Student: A tyrosine on one of the target's helices touches two helices of this 76-residue minibinder at once. The target is restriction endonuclease subunit R from Bacteroidota, or possibly one domain of it.

Target sequence: MQLNFDNFNFQVKTENNRNIIFDIVRKKYVELTPEEWVRQHCLHQLIKNGFPPGRISVERNLPNSKKRYDVAYLNAEGKPSLLVECKAPKVVISQKTLNQVAGYISLWDVPNILLTNGLHHYFFSRINNKLEIVQEFPAISRISD

Starting binder: MSMIEALKELLKKAEENGVTDEEFAEEFEKFIEEYASDDVFKGLDYDDGLAIMMLLDMGFDADEVVEILLKARKSQ

Co-folded model of the target and the binder:
Amino acid sequence: MQLNFDNFNFQVKTENNRNIIFDIVRKKYVELTPEEWVRQHCLHQLIKNGFPPGRISVERNLPNSKKRYDVAYLNAEGKPSLLVECKAPKVVISQKTLNQVAGYISLWDVPNILLTNGLHHYFFSRINNKLEIVQEFPAISRISD
Amino acid sequence: MSMIEALKELLKKAEENGVTDEEFAEEFEKFIEEYASDDVFKGLDYDDGLAIMMLLDMGFDADEVVEILLKARKSQ
């Protein structure tokens, strides 16, 4: 299945009859699932789009927070300024559901958000105090510090 | 129990049990019908259930989701 990203080189190998992929941020091999395939493409695309690897965090749960995220970009102050949720490509993301979510979080103080299944990218950002959704993978220039 | 407390319990169970978006949305629709005499979340439907599951997937916990819903209703 061809994902909607630029072309990248991945380090994939088979170990004990399972496929594993090298994670360029966590610097270790992880199990290659359909969702992980999307996540690894996101990491490469973020870096190509100007996000420093040293400020990208993957699959962190903080002890004093119940919030978990797939990928985050942390600004110079160490705060999440982009949160990324990766879904497997077969997961359908409906426009109606996106509109409802946008309505719910419009009044909530949220960072920029990217929701993607690897085929469709939905970027939520606040511009002029309004929450907007565009169908694109963001560059770092779209992210305010 | 209050509708707010019942919703928090429904969301926590959904987090623990790994239900599908559609399964949760069906349960949410029944929950709204069960609490039809309570005005707090009146008018929410199946599509709101799908949106609630997406909020959980985005990393908001049950308490945060309830707060988001309450805030959204106040700002109508």

What surrounds that tyrosine?

Tutor: Every structure and outcome here is a computed prediction, with no assay behind it. The tyrosine is target Y104, met by binder D48, A51 and L55 on helix 3 and I68, L69 and A72 on helix 4. The target also offers nonpolar V101, W108, I113 and L115, and charged K67, E85, K87 and K96. The starting binder is our baseline until a design improves on it.

Student: Take D to E at position 57 and M to Q at position 58, on binder helix 3. D57 forms a salt bridge with target K87, while M58 rests against target V101 and I113. Does this weaken or strengthen the association?

Tutor: It greatly weakens the predicted association. E57 keeps the bridge but lies near the like charge of target E85, and Q58 only grazes target L83, E85 and I113. Repulsion and lost nonpolar packing may both contribute.

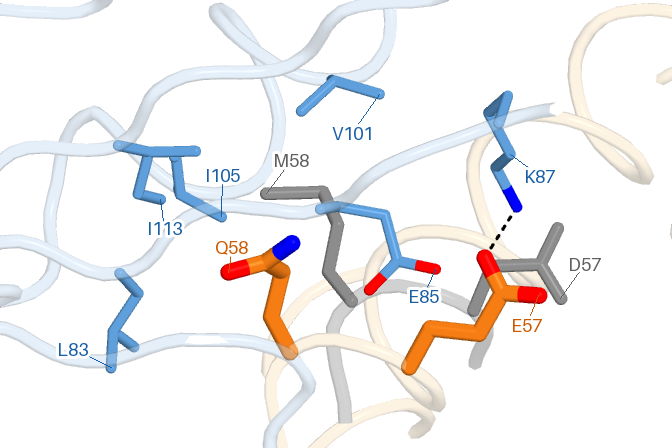
D to E at position 57 and M to Q at position 58 near target E85, K87 and I113, with old side chains gray, new ones orange and target residues blue. In every panel, a dashed line is a polar contact in that particular model; the discussion ignores those that don't recur across predictions.

Student: How do M to E at position 58 and E to R at position 64 alter the interaction? M58 touches target V101 and I113, and E64, on helix 4, pairs with target K67.

Tutor: The modelled interaction is sharply diminished. No reliable pose emerges, so the new contacts are unknown. Plausibly, a charge suits the nonpolar patch poorly, and arginine repels target K67.

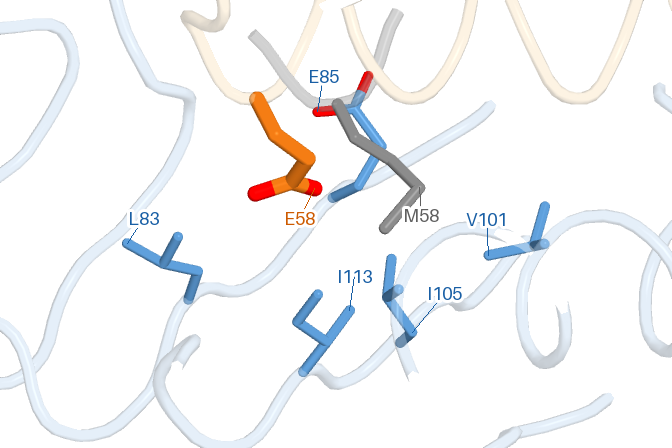
M to E at position 58, with target L83, E85, V101 and I113.

Student: Consider A to Q at position 51, which sits against target Y104, and M to D at position 58, over target V101 and I113. True or false: these cost some binding.

Tutor: True, much of the predicted binding is lost. The binder cannot be placed with confidence. Burying aspartate is probably costly, and glutamine may crowd the tyrosine.

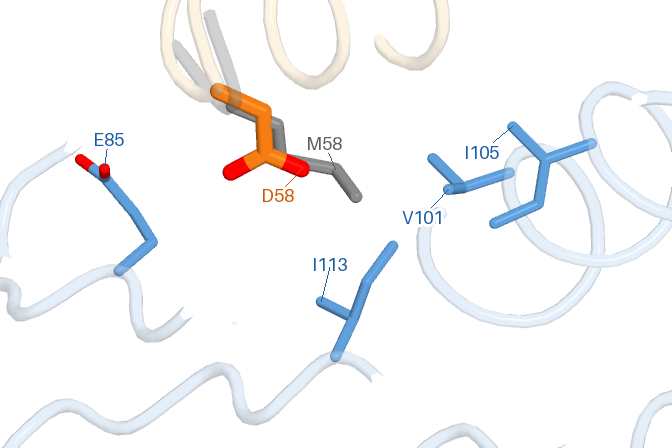
M to D at position 58, overlaid on the baseline pose beside target V101, I105 and I113.

Student: Is it neutral to combine M to I at position 58 with I to M at position 68? M58 meets target V101 and I113, and I68 meets target Y104 and W108.

Tutor: No, it's predicted to be beneficial, and both edits enter the baseline. I58 nestles against target L83, E85, I113 and L115, while M68 keeps both aromatic partners and adds target I105. Binder D45, A51 and F60 also gain contacts with target K96, V101 and I113, respectively. Branched isoleucine may fit the target's strands better, and flexible methionine may reach further, but the credit cannot be divided.

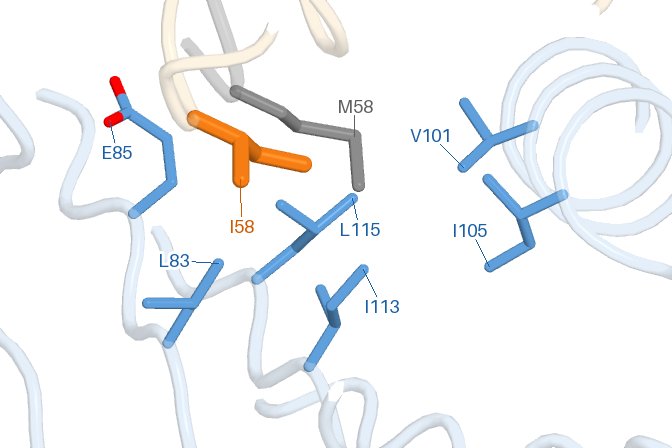
M to I at position 58, among target L83, E85, I113 and L115.

Student: D to L at position 48 and S to Y at position 75: good idea or bad? D48 touches target Q100 and hydrogen-bonds to target Y104, while S75, on helix 4, skims target L107.

Tutor: Bad idea; computed binding drops steeply. Y75 leans on target L107, and L48 touches the tyrosine but cannot hydrogen-bond to it. Binder A51 loses target V101 and Y104 too. The polar bond may help seat helix 3 in a way that added nonpolar surface cannot.

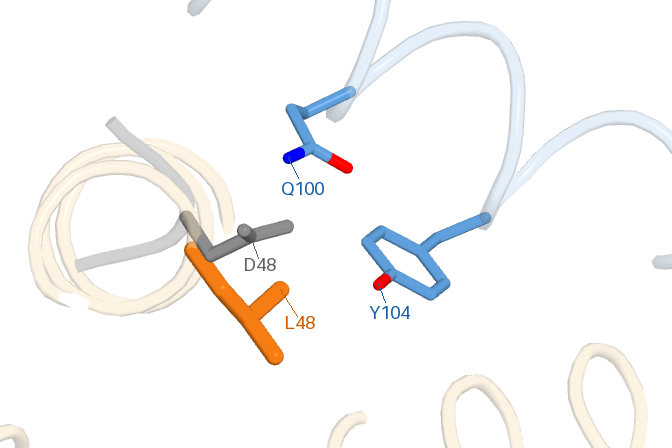
D to L at position 48, beside target Q100 and Y104.

Student: On helix 3, L50 hardly reaches target T97, and L55 lies against target Y104. Do L to T at position 50 and L to M at position 55 weaken or strengthen the association?

Tutor: They weaken it in the prediction. T50 now meets target T97 and M55 adds target V101, but binder A51 loses that valine, and binder D21 loses its salt bridge to target K87. The local gains may come at the expense of the wider fit.

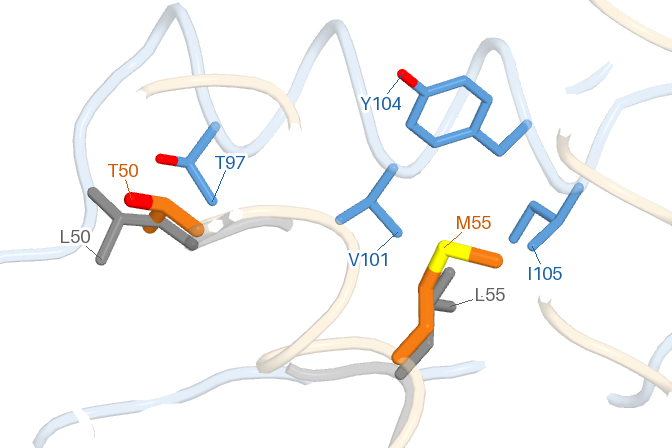
L to T at position 50 and L to M at position 55, with target T97, V101 and Y104.

Student: What happens to the interaction with I to R at position 58 and E to W at position 67? I58 covers target L83, E85, I113 and L115, and binder E67 touches target W108.

Tutor: It is predicted to be greatly diminished. There is no trustworthy pose to inspect. Even with target E85 nearby, this largely nonpolar patch may reject arginine, though the bulky tryptophan could also be responsible.

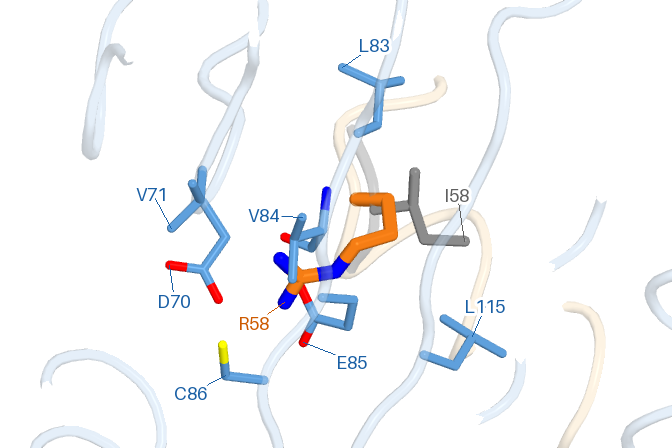
I to R at position 58, overlaid on the baseline pose near target L83, E85 and L115.

Student: On helix 4, E64 bridges to target K67, while K71 touches target L107 and W108 and hydrogen-bonds to that leucine's backbone. True or false: E to F at position 64 and K to N at position 71 cost binding.

Tutor: False; predicted binding is about the same, and the baseline stays. F64 settles against target W108 and V110, while N71 keeps only the tryptophan. New nonpolar packing may offset the lost polar bonds.

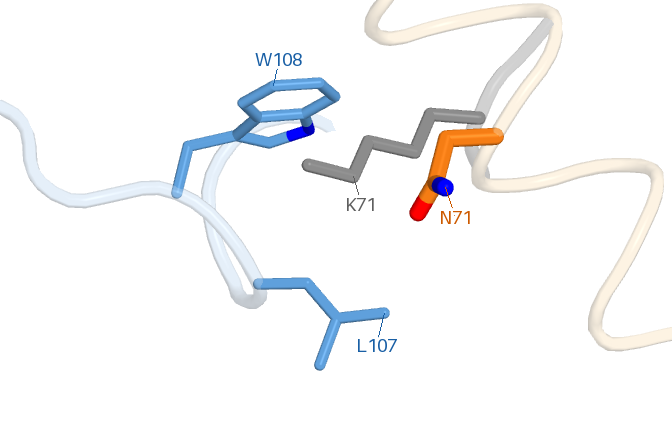
K to N at position 71, beside target L107 and W108.

Student: Are D to N at position 47 and K to T at position 71 neutral together? D47, on helix 3, forms a salt bridge with target K96, and K71 holds target L107 and W108.

Tutor: Yes, roughly neutral as modelled, so neither is kept. N47 still touches the lysine without the charge pairing, and T71 only brushes its two partners. The lost bonds seem dispensable, perhaps because water competes for them.

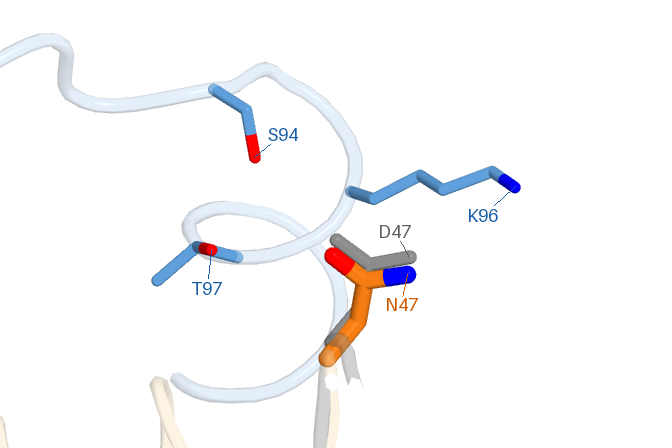
D to N at position 47, with target S94, K96 and T97.

Student: D45, in a binder loop, pairs with target K96. D57 pairs with target K87 but also sits against acidic target E85. Are D to K at position 45 and D to T at position 57 a good idea?

Tutor: A bad one; expected binding drops. K45 finds no steady partner, and T57 hydrogen-bonds to target E85. That bond probably fails to make up for the lost salt bridges, and lysine may be repelled by target K96.

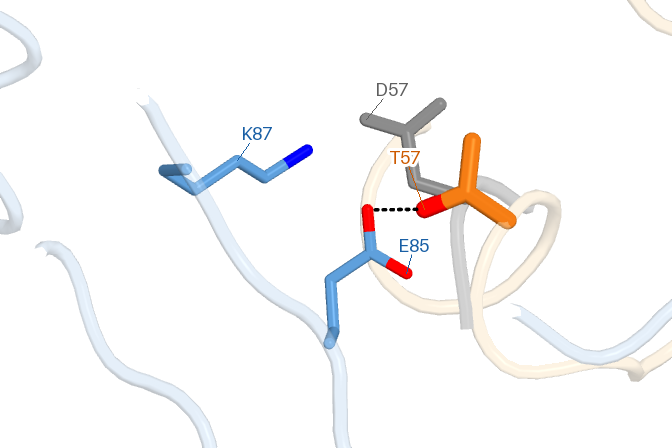
D to T at position 57, beside target E85 and K87.

Student: Do D to M at position 61 and E to K at position 64 weaken or strengthen the association? D61 is a loop residue with no lasting target contact, and E64 pairs with target K67.

Tutor: They weaken the computed association severely, leaving no dependable pose. Both designs with a positive residue at 64 fare badly, which suggests repulsion from target K67, although each carries another edit.

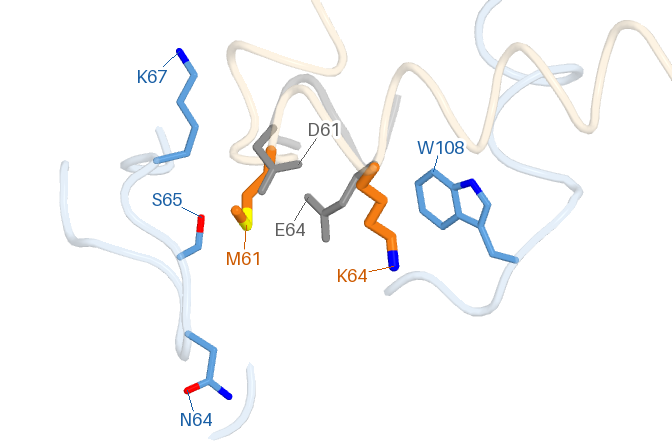
D to M at position 61 and E to K at position 64, near target N64, S65, K67 and W108.

Student: Tell me how D to H at position 45 and I to W at position 58 alter the interaction. D45 bridges to target K96, and I58 sits on target L83, E85, I113 and L115.

Tutor: The predicted interaction is diminished. H45 scarcely reaches the lysine. W58 hydrogen-bonds to target E85 and, backbone to backbone, target R68, and touches target I105, W108 and I113. But the pose shifts: binder F60 leaves target V110 and I113, and binder D47 loses its salt bridge. Tryptophan may be too large to fit without displacing its neighbours.

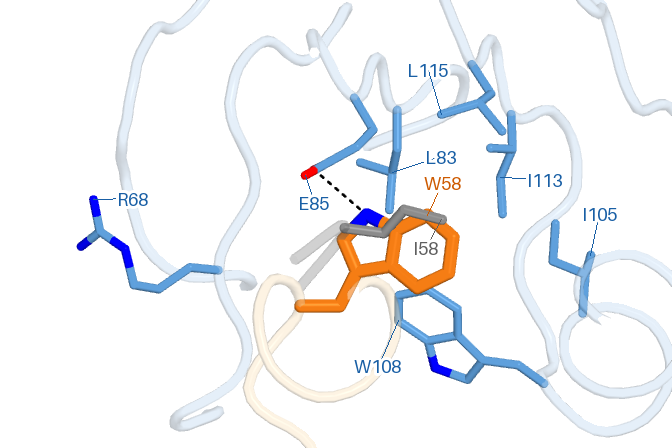
I to W at position 58, among target R68, E85, I105, W108 and I113.

Student: In the baseline, A51 touches target Q100, V101 and Y104, and L69 touches the same tyrosine. True or false: A to I at position 51 and L to V at position 69 cost binding.

Tutor: True, some modelled binding is lost. I51 adds target T97 and V69 keeps the tyrosine, but binder D45, I58 and M68 lose their links to target K96, L115 and Y104, respectively. A larger residue at 51 may wedge the surfaces apart.

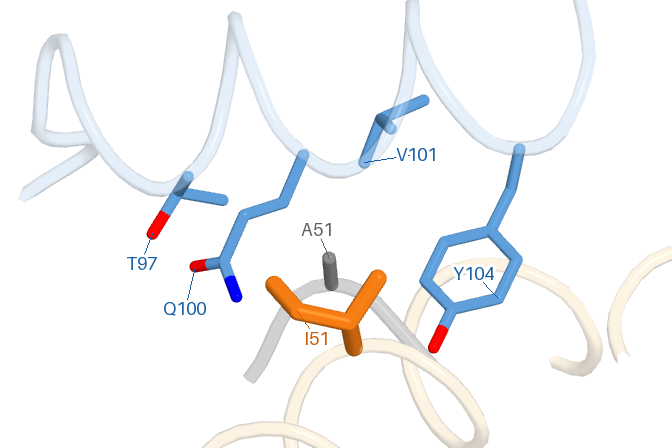
A to I at position 51, with target T97, Q100, V101 and Y104.

Student: Is D to N at position 57 with D to Q at position 61 a neutral change? D57 meets target E85 and K87, while D61 has no regular partner.

Tutor: Yes, about neutral by prediction, and the baseline stands. N57 rests on target E85, and Q61 grazes target K66 and K67. Removing the charge at 57 gives up a salt bridge but also relieves repulsion, so the effects may cancel.

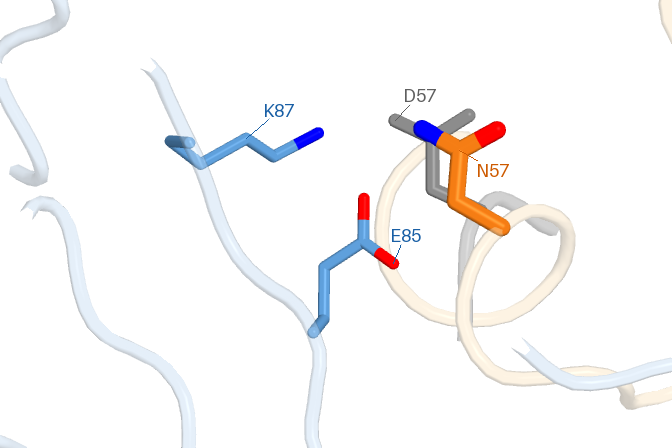
D to N at position 57, beside target E85 and K87.

Student: E to D at position 64 and M to L at position 68: good or bad for binding? E64 reaches target K67, and M68 spans target Y104, I105 and W108.

Tutor: Bad; predicted affinity falls. D64 loses the salt bridge and just skims target W108, while L68 keeps target I105 and W108 but loses Y104. Both side chains are shorter, so reach is a likely problem.

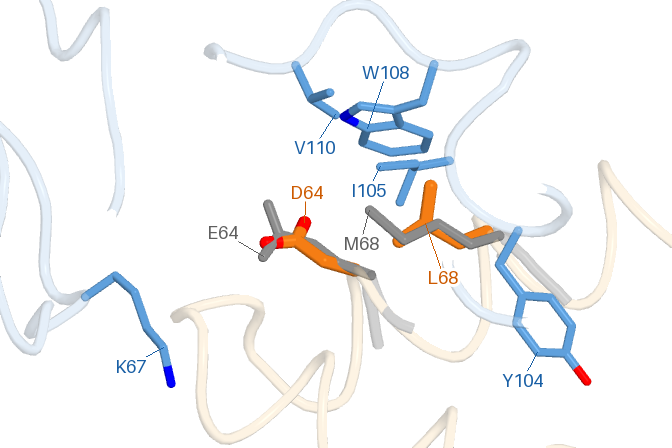
E to D at position 64 and M to L at position 68, with target K67, Y104, I105 and W108.

Student: Do D to E at position 47 and I to F at position 58 weaken or strengthen the association? D47 pairs with target K96, and I58 lies over target L83, E85, I113 and L115.

Tutor: Neither, to any clear degree in the prediction, so they are not carried forward. E47 trades its salt bridge for hydrogen bonds to target S94 and T97. F58 covers target E85, V101, I113 and L115, suggesting that the patch can accommodate a phenyl ring.

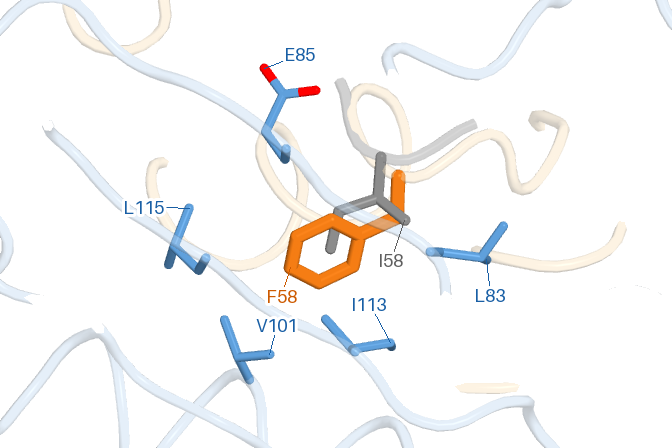
I to F at position 58, among target E85, V101, I113 and L115.

Student: How do M to I at position 54 and L to V at position 69 alter the interaction? M54, on helix 3, touches target V101 and L115, and L69 touches target Y104.

Tutor: The computed interaction is enhanced, and both edits join the baseline. Each residue keeps its partners, while binder D47 gains a hydrogen bond to target T97 and binder I58 loses target L115. These contacts don't readily explain the gain. Since V69 also appears in a poorer design, the less flexible I54 may be what helps, but it is never tested alone.

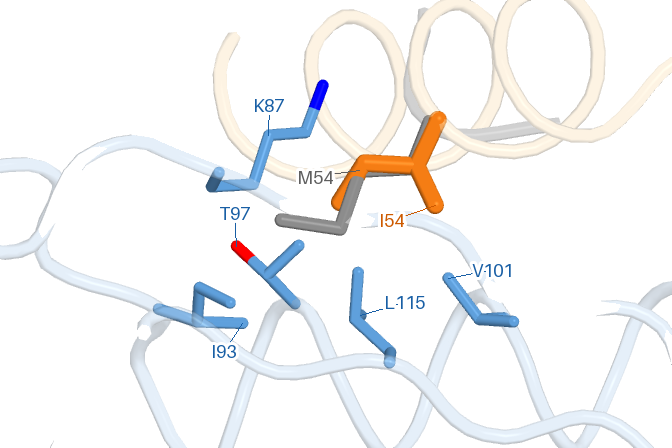
M to I at position 54, with target T97, V101 and L115.

Student: Which design is best overall?

Tutor: That one, which is predicted to bind far better than the start, with a confidently modelled interface. It carries M to I at positions 54 and 58, I to M at position 68, and L to V at position 69.

Its sequence is: MSMIEALKELLKKAEENGVTDEEFAEEFEKFIEEYASDDVFKGLDYDDGLAIMILLDIGFDADEVVEMVLKARKSQ

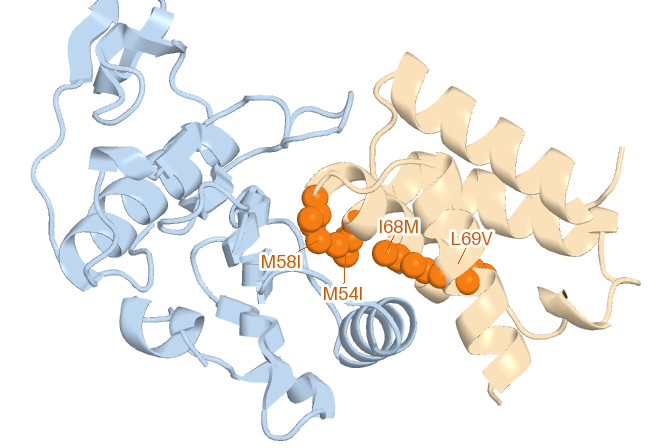
The whole final complex, with the target pale blue, the binder pale orange and side chains that differ from the start as orange spheres.

Student: So what does this target want from a binder?

Tutor: Because the edits come in pairs, each preference is an inference. The predictions favor a nonpolar core, with isoleucine at 54 against target V101 and L115, and isoleucine or perhaps phenylalanine at 58 over target I113. Around target Y104, they favor a hydrogen-bonding aspartate at 48, a small residue at 51, leucine at 55, a long, flexible methionine at 68 and an aliphatic residue at 69. Acidic residues suit the target's lysines, notably at binder position 45, while 47 and 71 seem more forgiving.

They argue against polar or charged residues or tryptophan at 58, bulk at 51, positive charge at 45 or 64, and giving up the hydrogen bond to target Y104.